Researcher: The target is the Immunity protein 30 domain-containing protein from Rufibacter.
Target sequence: MREIEDILTDINSFEPIDDDWLELDDLIGELLESNNPENGIRTLLNVLERFPEEDGAGVLWSIVHGLEHLDGYEQELIDSLLRQPSLLGVAMVRRIENTGQTEIAGRKVEEIYGTLLSHPKLPESVKDYVVDYKK
Starting binder: MSREFRQLKYKLYSEVGFEGNPGDFEEIVKFVLEETDQDPSNVTEEEFEILVESVKEEIKKFNQ

Computed backbone of the complex, before any changes:
């Protein structure tokens, strides 16, 4: 088992070649099996920020599911969205809302959607999802 | 599980979506591949579309 810092370094340097995301899936799994996976929450969210219009041929959903099994990711999720709105970051907000929760990290979900709609880095392909979710 | 299977599984997940346990989705894909006698290493675009519809149908049964 590698040290977490080495795993995080590899995740941070990952780039898909020919739409091949499987190495990233292996790295995500390795991080989640480590002794202290909560130390990787921001790194995982940074992946969503680097590929904000992608679901990684489905692989980036491993980040969503992994984060949802960890404690304490909600503040980092909001911070991530404020840095760079992302397809799957927005999806996580909606998934939290669908459990009946109306606030994330002290912000009302409706206000989060409104902030995202005015965000200067909101990708056009993500905007339609935010509009749909806000209604 | 082979690299080709994982790649196909994730592509199917991306197209279909599934709100349940990821392990259950994997089993659904395995079942559909067995029922259609499909090799994950040799899936055409037309075959992929058939797999998408088969997986959607199997999810409906799973949720019942």
Every structure and every binding outcome we discuss here is computed, not measured at the bench. With that said, the first mutant is Gln7Leu, in the binder's first helix. It trades a polar side chain for a greasy one of similar size. What happens?

Modeller: It is expected to hurt binding. The contacts can't say why, because neither the baseline nor the mutant settles into a pose the model trusts. The baseline stays as it is, with Gln7.

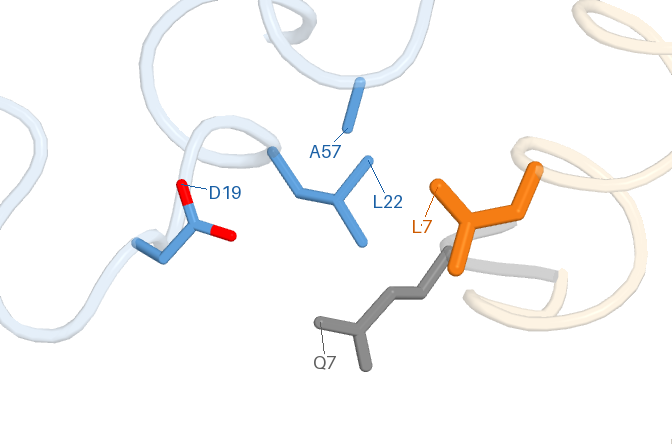
Gln7Leu in close-up, with the old side chain in gray, the new one in orange and the target's Asp19, Leu22 and Ala57 in blue. Dashes in these pictures mark polar contacts in a single prediction; the text goes by what most predictions agree on, which may be fewer bonds.

Researcher: Same position, different shape: Gln7Ile. Isoleucine is also greasy, but it branches close to the backbone.

Modeller: This mutant is less likely to bind than the baseline, by the model. Again there is no reliable pose before or after, so no contact explains it. Two greasy side chains have now fallen behind glutamine here, which hints that position 7 prefers to stay polar. Gln7 remains.

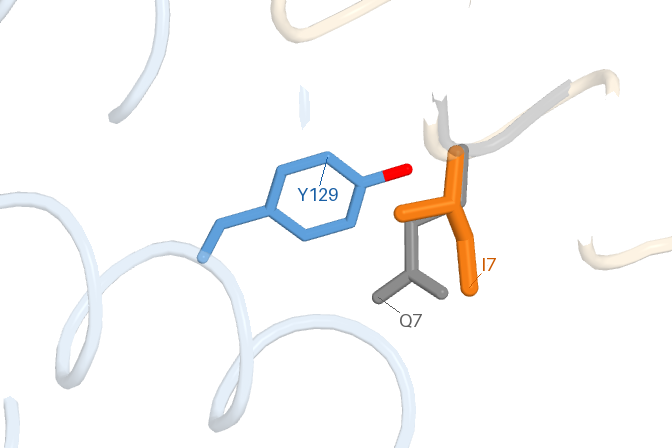
Gln7Ile in close-up, with the old binder laid onto the new pose and the target's Tyr129 drawn.

Researcher: Next is Lys11Pro, still in the first helix. It removes a long, charged side chain and puts a proline in the middle of a helix.

Modeller: The swap is expected to reduce affinity. No trustworthy pose exists on either side of it, so the interface offers no explanation. The likely reason lies within the binder: proline can't make the usual backbone hydrogen bond inside a helix, and it tends to disrupt one. Lys11 stays.

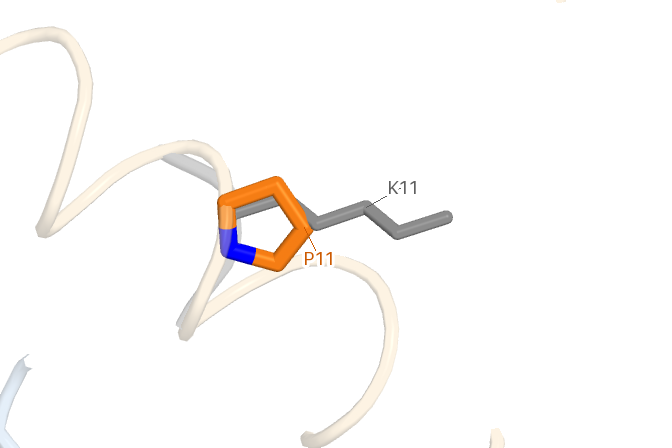
Lys11Pro in close-up, with the old binder laid onto the new pose; no target residue is close enough to be drawn.

Researcher: One turn of helix back from there is Tyr10. What does Tyr10His do, replacing a large aromatic ring with a smaller, more polar one?

Modeller: It is expected to help, and it becomes the new baseline. The tyrosine had no dependable pose to describe. With histidine, the model commits to one: His10 hydrogen-bonds to the target's Asp25 and sits against Asp25, Gly58 and Val59. A plausible reading is that a polar ring suits a spot beside an acidic residue.

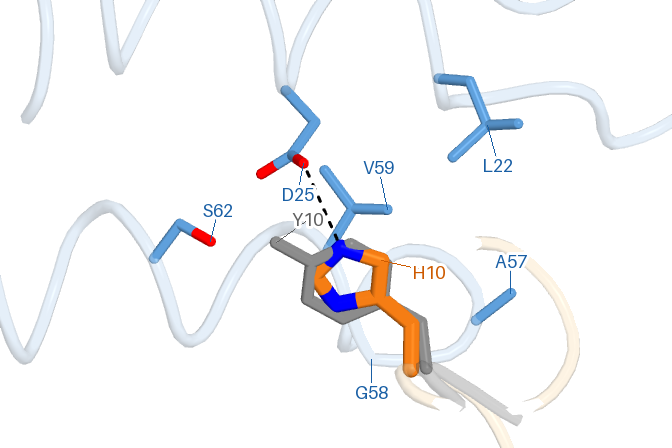
Tyr10His in close-up, with the target's Leu22, Asp25, Ala57, Gly58, Val59 and Ser62.

Researcher: Now that there is a pose to work from, consider Pro22Ala, in the loop after the first helix. In the baseline, Pro22 rests against the target's His65. Alanine is smaller and leaves the loop more flexible.

Modeller: By the model, the mutant is less likely to bind. Ala22 keeps no lasting contact with the target, so the touch on His65 is gone. Presumably alanine is too small to fill the space that proline did. Pro22 is kept.

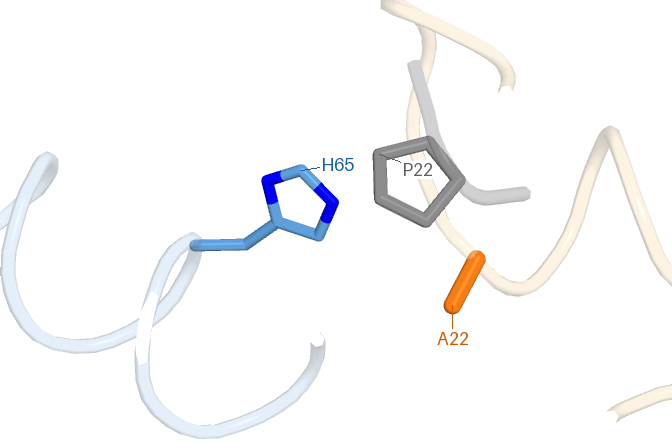
Pro22Ala in close-up, with the target's His65.

Researcher: Ser14 is in the first helix, and its hydroxyl is hydrogen-bonded to the target's Asp55. Ser14Ala removes just that hydroxyl. How much does so small a change matter?

Modeller: A great deal: it is expected to hurt binding badly. The hydrogen bond to Asp55 has no replacement, and the model no longer holds a confident pose at all. Alanine has nothing polar in its side chain to offer an aspartate, which probably accounts for much of the loss. The baseline keeps Ser14.

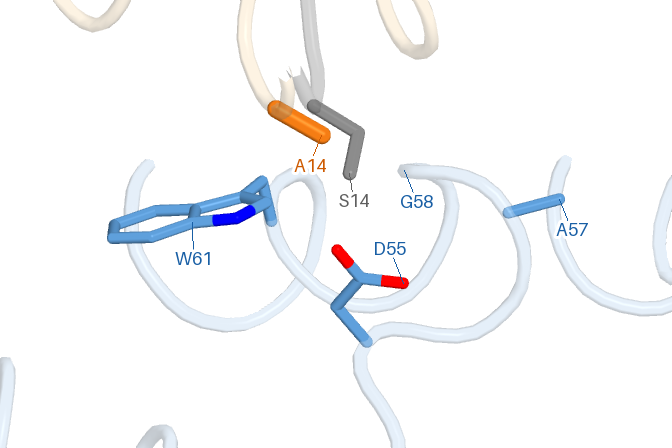
Ser14Ala in close-up, with the target's Asp55, Ala57, Gly58 and Trp61.

Researcher: The next mutant makes three swaps at once: Gln7Leu again, plus Glu58Phe and Lys61Glu in the third helix. In the baseline, Gln7 lies against the target's Leu22, while Glu58 and Lys61 have no steady contact with the target.

Modeller: Together they are expected to reduce affinity. Yet the contacts hardly change: Leu7 still lies against Leu22, and the new residues at 58 and 61 remain clear of the target. The interface therefore doesn't explain the drop, and with three swaps made together, none can be singled out. All three are dropped.

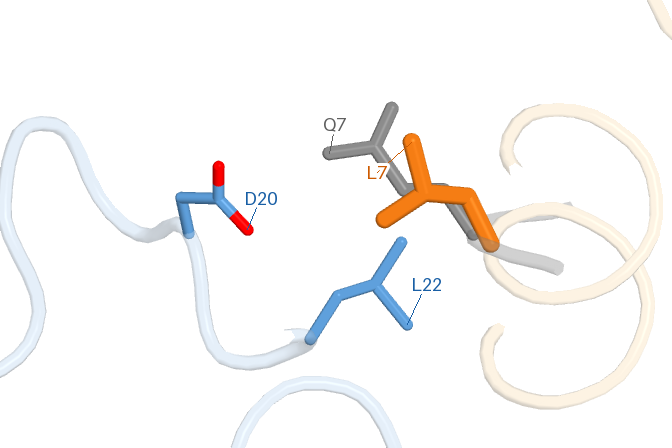
The Gln7Leu part of the triple mutant in close-up, with the target's Asp20 and Leu22.

Researcher: Another triple: Gln7Leu, His10Tyr and Thr36Tyr. The second returns position 10 to its original tyrosine. Thr36 is in a loop and has no steady contact with the target.

Modeller: This one is far less likely to bind, by the model. The confident pose disappears, and with it His10's hydrogen bond to Asp25 and its packing on Asp25, Gly58 and Val59. Losing those contacts fits what His10 brought when it arrived, but the other two swaps may share the blame. The baseline keeps Gln7, His10 and Thr36.

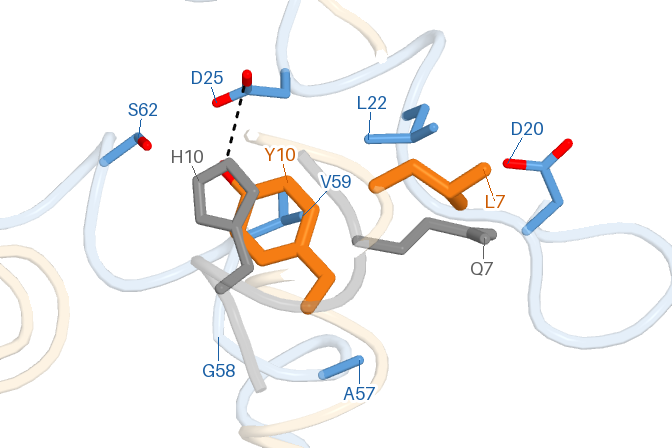
His10Tyr and Gln7Leu in close-up, with the target's Asp20, Leu22, Asp25, Ala57, Gly58, Val59 and Ser62.

Researcher: Phe18 is at the end of the first helix, and in the baseline it has no steady contact with the target. Phe18Gly takes away the whole side chain. Is anything lost?

Modeller: Apparently not, since the swap is expected to enhance affinity. Gly18 makes a hydrogen bond to the target's His65 through its backbone, where phenylalanine made no lasting contact. Perhaps the bulky ring was keeping the backbone from coming close. Gly18 joins His10 in the baseline.

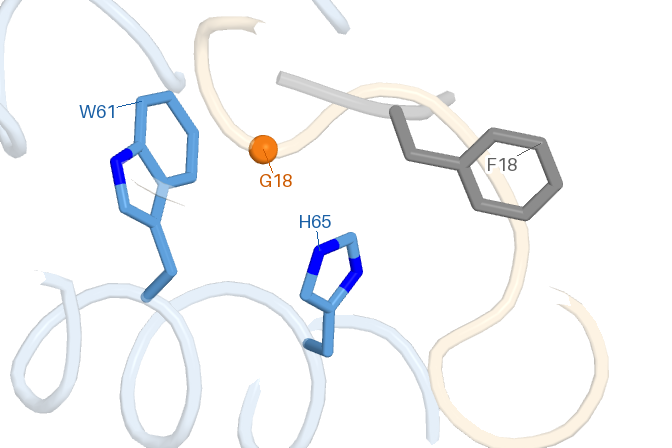
Phe18Gly in close-up, with the old binder laid onto the new pose and the target's Trp61 and His65.

Researcher: With that new baseline, Pro22Ala comes up a second time. Pro22 is again packed against His65. Does the changed neighbourhood alter the answer?

Modeller: No, the mutant is still expected to hurt binding. Ala22 only grazes His65, and Gly18's backbone hydrogen bond to His65 is lost as well. His10 does gain a hydrogen bond to the backbone of the target's Gly58, but that evidently doesn't make up the difference. As before, alanine is probably too small for this site. Pro22 stays.

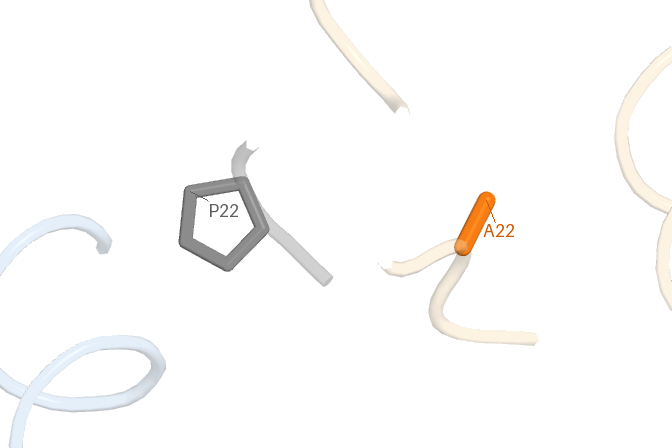
Pro22Ala in the later baseline, with the old binder laid onto the new pose; no target residue is close enough to be drawn.

Researcher: Glu26Gln, in the second helix, keeps the size of the side chain and removes its negative charge. Glu26 has no steady contact with the target at this stage.

Modeller: It is less likely to bind, by the model, though the contacts don't show why. Gln26 has no steady contact either, and the one change elsewhere looks like a gain: the binder's Arg6 picks up a hydrogen bond to the backbone of the target's Leu22. The baseline retains Glu26.

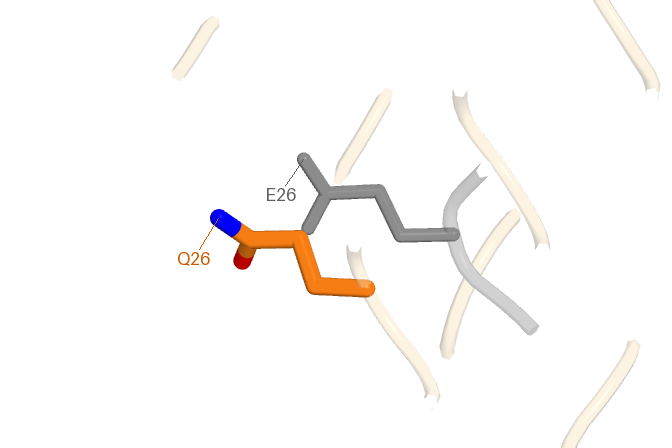
Glu26Gln in close-up; no target residue is close enough to be drawn.

Researcher: That brings up Arg6 itself, in the first helix. In the baseline it lies on Leu22 and forms salt bridges with the target's Asp25 and Asp26. What does Arg6Ala cost?

Modeller: It is expected to reduce affinity severely. Ala6 has no steady contact with the target, both salt bridges are gone, and the binder takes up a different pose. The simplest inference is that a positive charge facing two aspartates helps hold the binder in place, and alanine has no charge to offer. Arg6 stays.

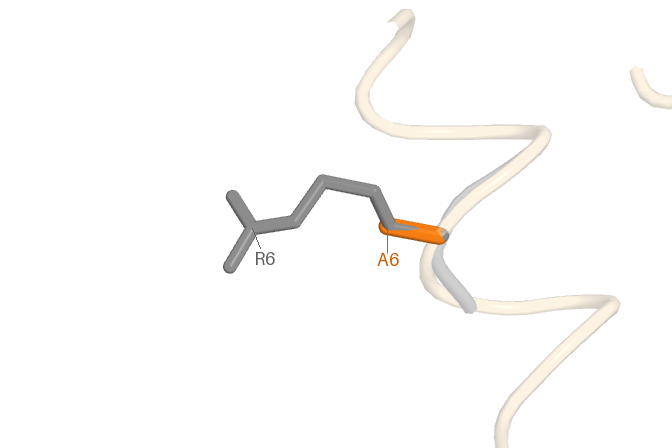
Arg6Ala in close-up, with the old binder laid onto the new pose; no target residue is close enough to be drawn.

Researcher: Phe25Glu is in the second helix. The phenylalanine has no steady contact with the target, and the swap replaces a greasy ring with a negative charge.

Modeller: The mutant is more likely to bind, by the model, and becomes the baseline. Glu25 forms a salt bridge with the target's Arg95, and it both hydrogen-bonds to His65 and packs on it. Opposite charges are the likely reason.

The pose also shifts. His10 and Ser14 gain hydrogen bonds to the backbone of Gly58, and Gly17's backbone gains one to Arg95. In exchange, Gln7 leaves Leu22, while Tyr13 and Gly18 lose their hydrogen bonds to His65.

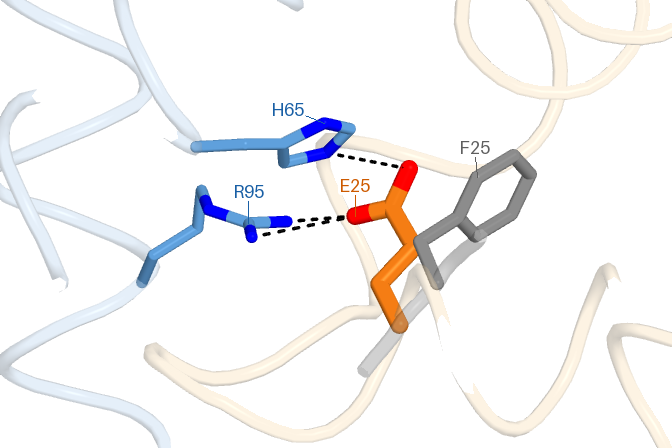
Phe25Glu in close-up, with the old binder laid onto the new pose and the target's His65 and Arg95.

Researcher: Gly23 is in the loop beside Pro22 and makes only a glancing contact with the target's Glu68. Gly23Ser adds a small polar side chain.

Modeller: It is expected to hurt. Ser23 makes no steady contact, but there was little to lose, and Gln7 even regains its place against Leu22. So the contacts don't really explain the result. One possibility is that the loop needs glycine's flexibility. Gly23 is kept.

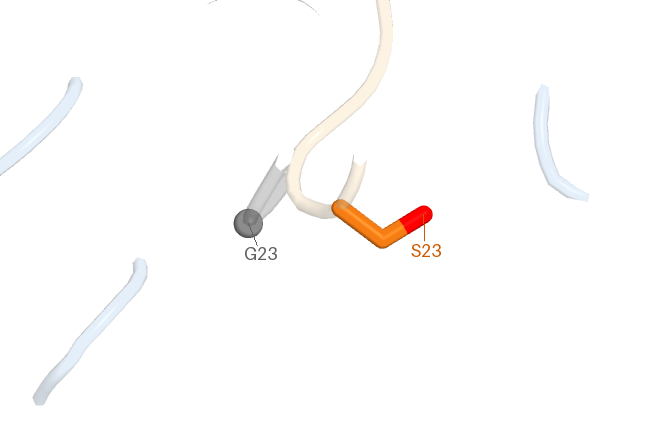
Gly23Ser in close-up; no target residue is close enough to be drawn.

Researcher: Tyr13, in the first helix, packs on the target's Trp61 and His65. Tyr13Leu keeps a greasy side chain but loses the ring.

Modeller: That swap is expected to reduce affinity. Leu13 still packs on His65 but no longer on Trp61, and the binder's Glu26 loses its own packing on His65. Leucine is smaller and has no flat ring to lay against the target's aromatic residues, which probably matters here. Tyr13 remains.

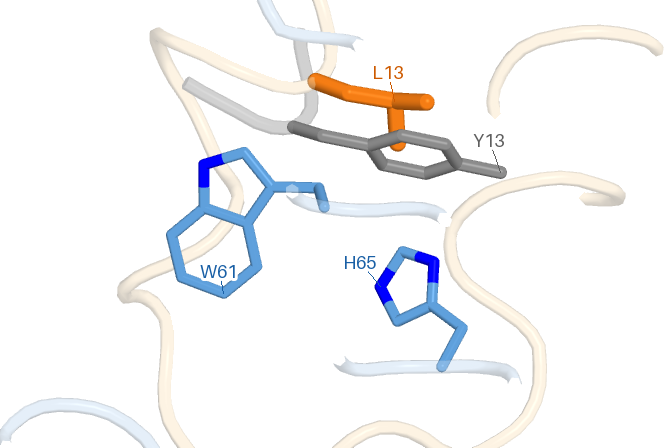
Tyr13Leu in close-up, with the target's Trp61 and His65.

Researcher: Here is another triple: Tyr13Trp, Gly18Lys and Gly20Gln. Position 13 gets a larger ring, position 18 a long charged chain in place of none, and position 20, in the loop, a polar side chain. Gly18 barely brushes the target, and Gly20 hydrogen-bonds to Asn98 through its backbone.

Modeller: Together they are expected to help, and all three enter the baseline. Trp13 covers Ser62 as well as Trp61 and His65. Lys18 packs on Trp61, Leu87 and Tyr129. Gln20 keeps the same backbone hydrogen bond to Asn98, with no new contact from its side chain.

Two hydrogen bonds are lost: His10's to the backbone of Gly58, and the one from Asn21's backbone to Arg95. Broader coverage by the two larger side chains is a fair guess at the reason, but the credit can't be divided among the three swaps.

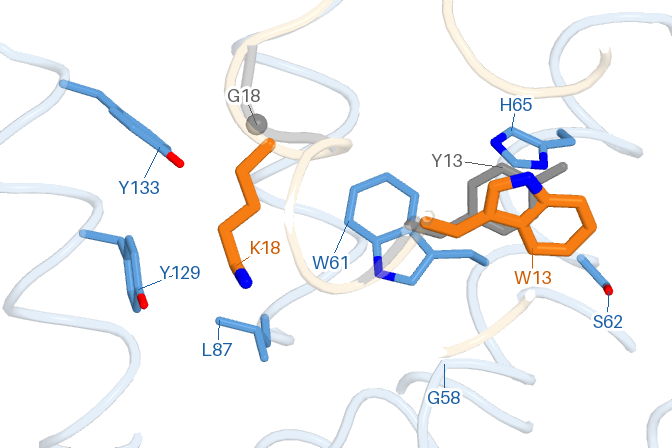
Gly18Lys and Tyr13Trp in close-up, with the target's Gly58, Trp61, Ser62, His65, Leu87, Tyr129 and Tyr133.

Researcher: Lys18Glu then tests the new lysine alone, reversing its charge and shortening the chain.

Modeller: The mutant is far less likely to bind, by the model. Glu18 packs on Tyr129 and Tyr133 but gives up Trp61 and Leu87. Lysine reaches further, and its positive charge generally sits better against aromatic rings than a negative one does, so either could be the cause. Lys18 stays.

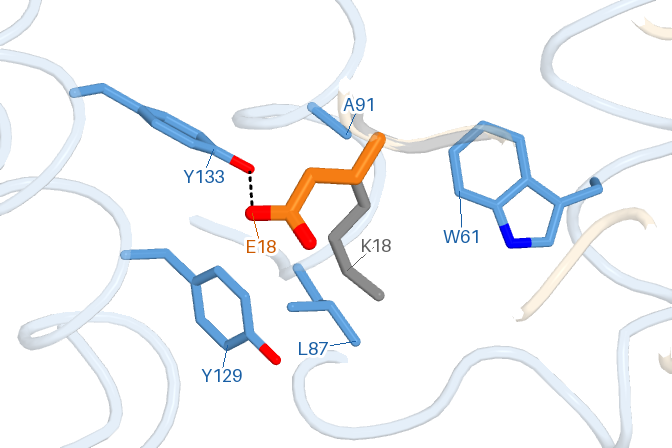
Lys18Glu in close-up, with the target's Trp61, Leu87, Ala91, Tyr129 and Tyr133.

Researcher: Which design is the overall best, then?

Modeller: It is the baseline that still has Lys18. It carries Tyr10His, Tyr13Trp, Phe18Lys, Gly20Gln and Phe25Glu relative to the start, is predicted to bind far better than the start, and has a confident modelled interface.
Final binder: MSREFRQLKHKLWSEVGKEQNPGDEEEIVKFVLEETDQDPSNVTEEEFEILVESVKEEIKKFNQ

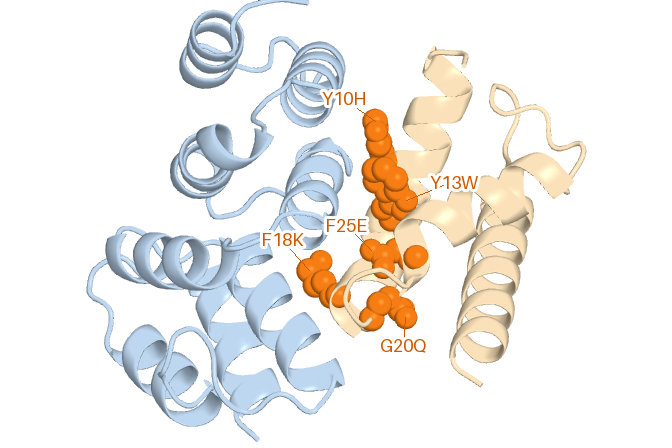
The whole final complex, with the target in pale blue, the binder in pale orange and the side chains that differ from the start as orange spheres.

Researcher: What does this target want from a binder?

Modeller: The predictions favor a first helix that matches the target's acidic patch. Arg6 should stay positive, facing Asp25 and Asp26; position 10 does better with histidine than tyrosine; and Ser14 needs its hydroxyl for Asp55. Arg3 also forms a salt bridge, with Asp20, though no swap tests it.

Further along, position 13 calls for an aromatic ring over Trp61 and His65. Leucine falls short there, while tryptophan's advantage over tyrosine is seen only alongside other swaps. At position 18, a long, positive lysine is strongly preferred to glutamate, and bare glycine is preferred to phenylalanine.

In the loop, Pro22 should stay, as alanine falls behind it twice, and Gly23 is better left alone. In the second helix, position 25 wants a negative charge for Arg95 and His65, and glutamate is also the better choice at 26.

What to avoid, on these predictions, is a greasy residue at position 7, a proline at position 11, and trimming Arg6 or Ser14 to alanine.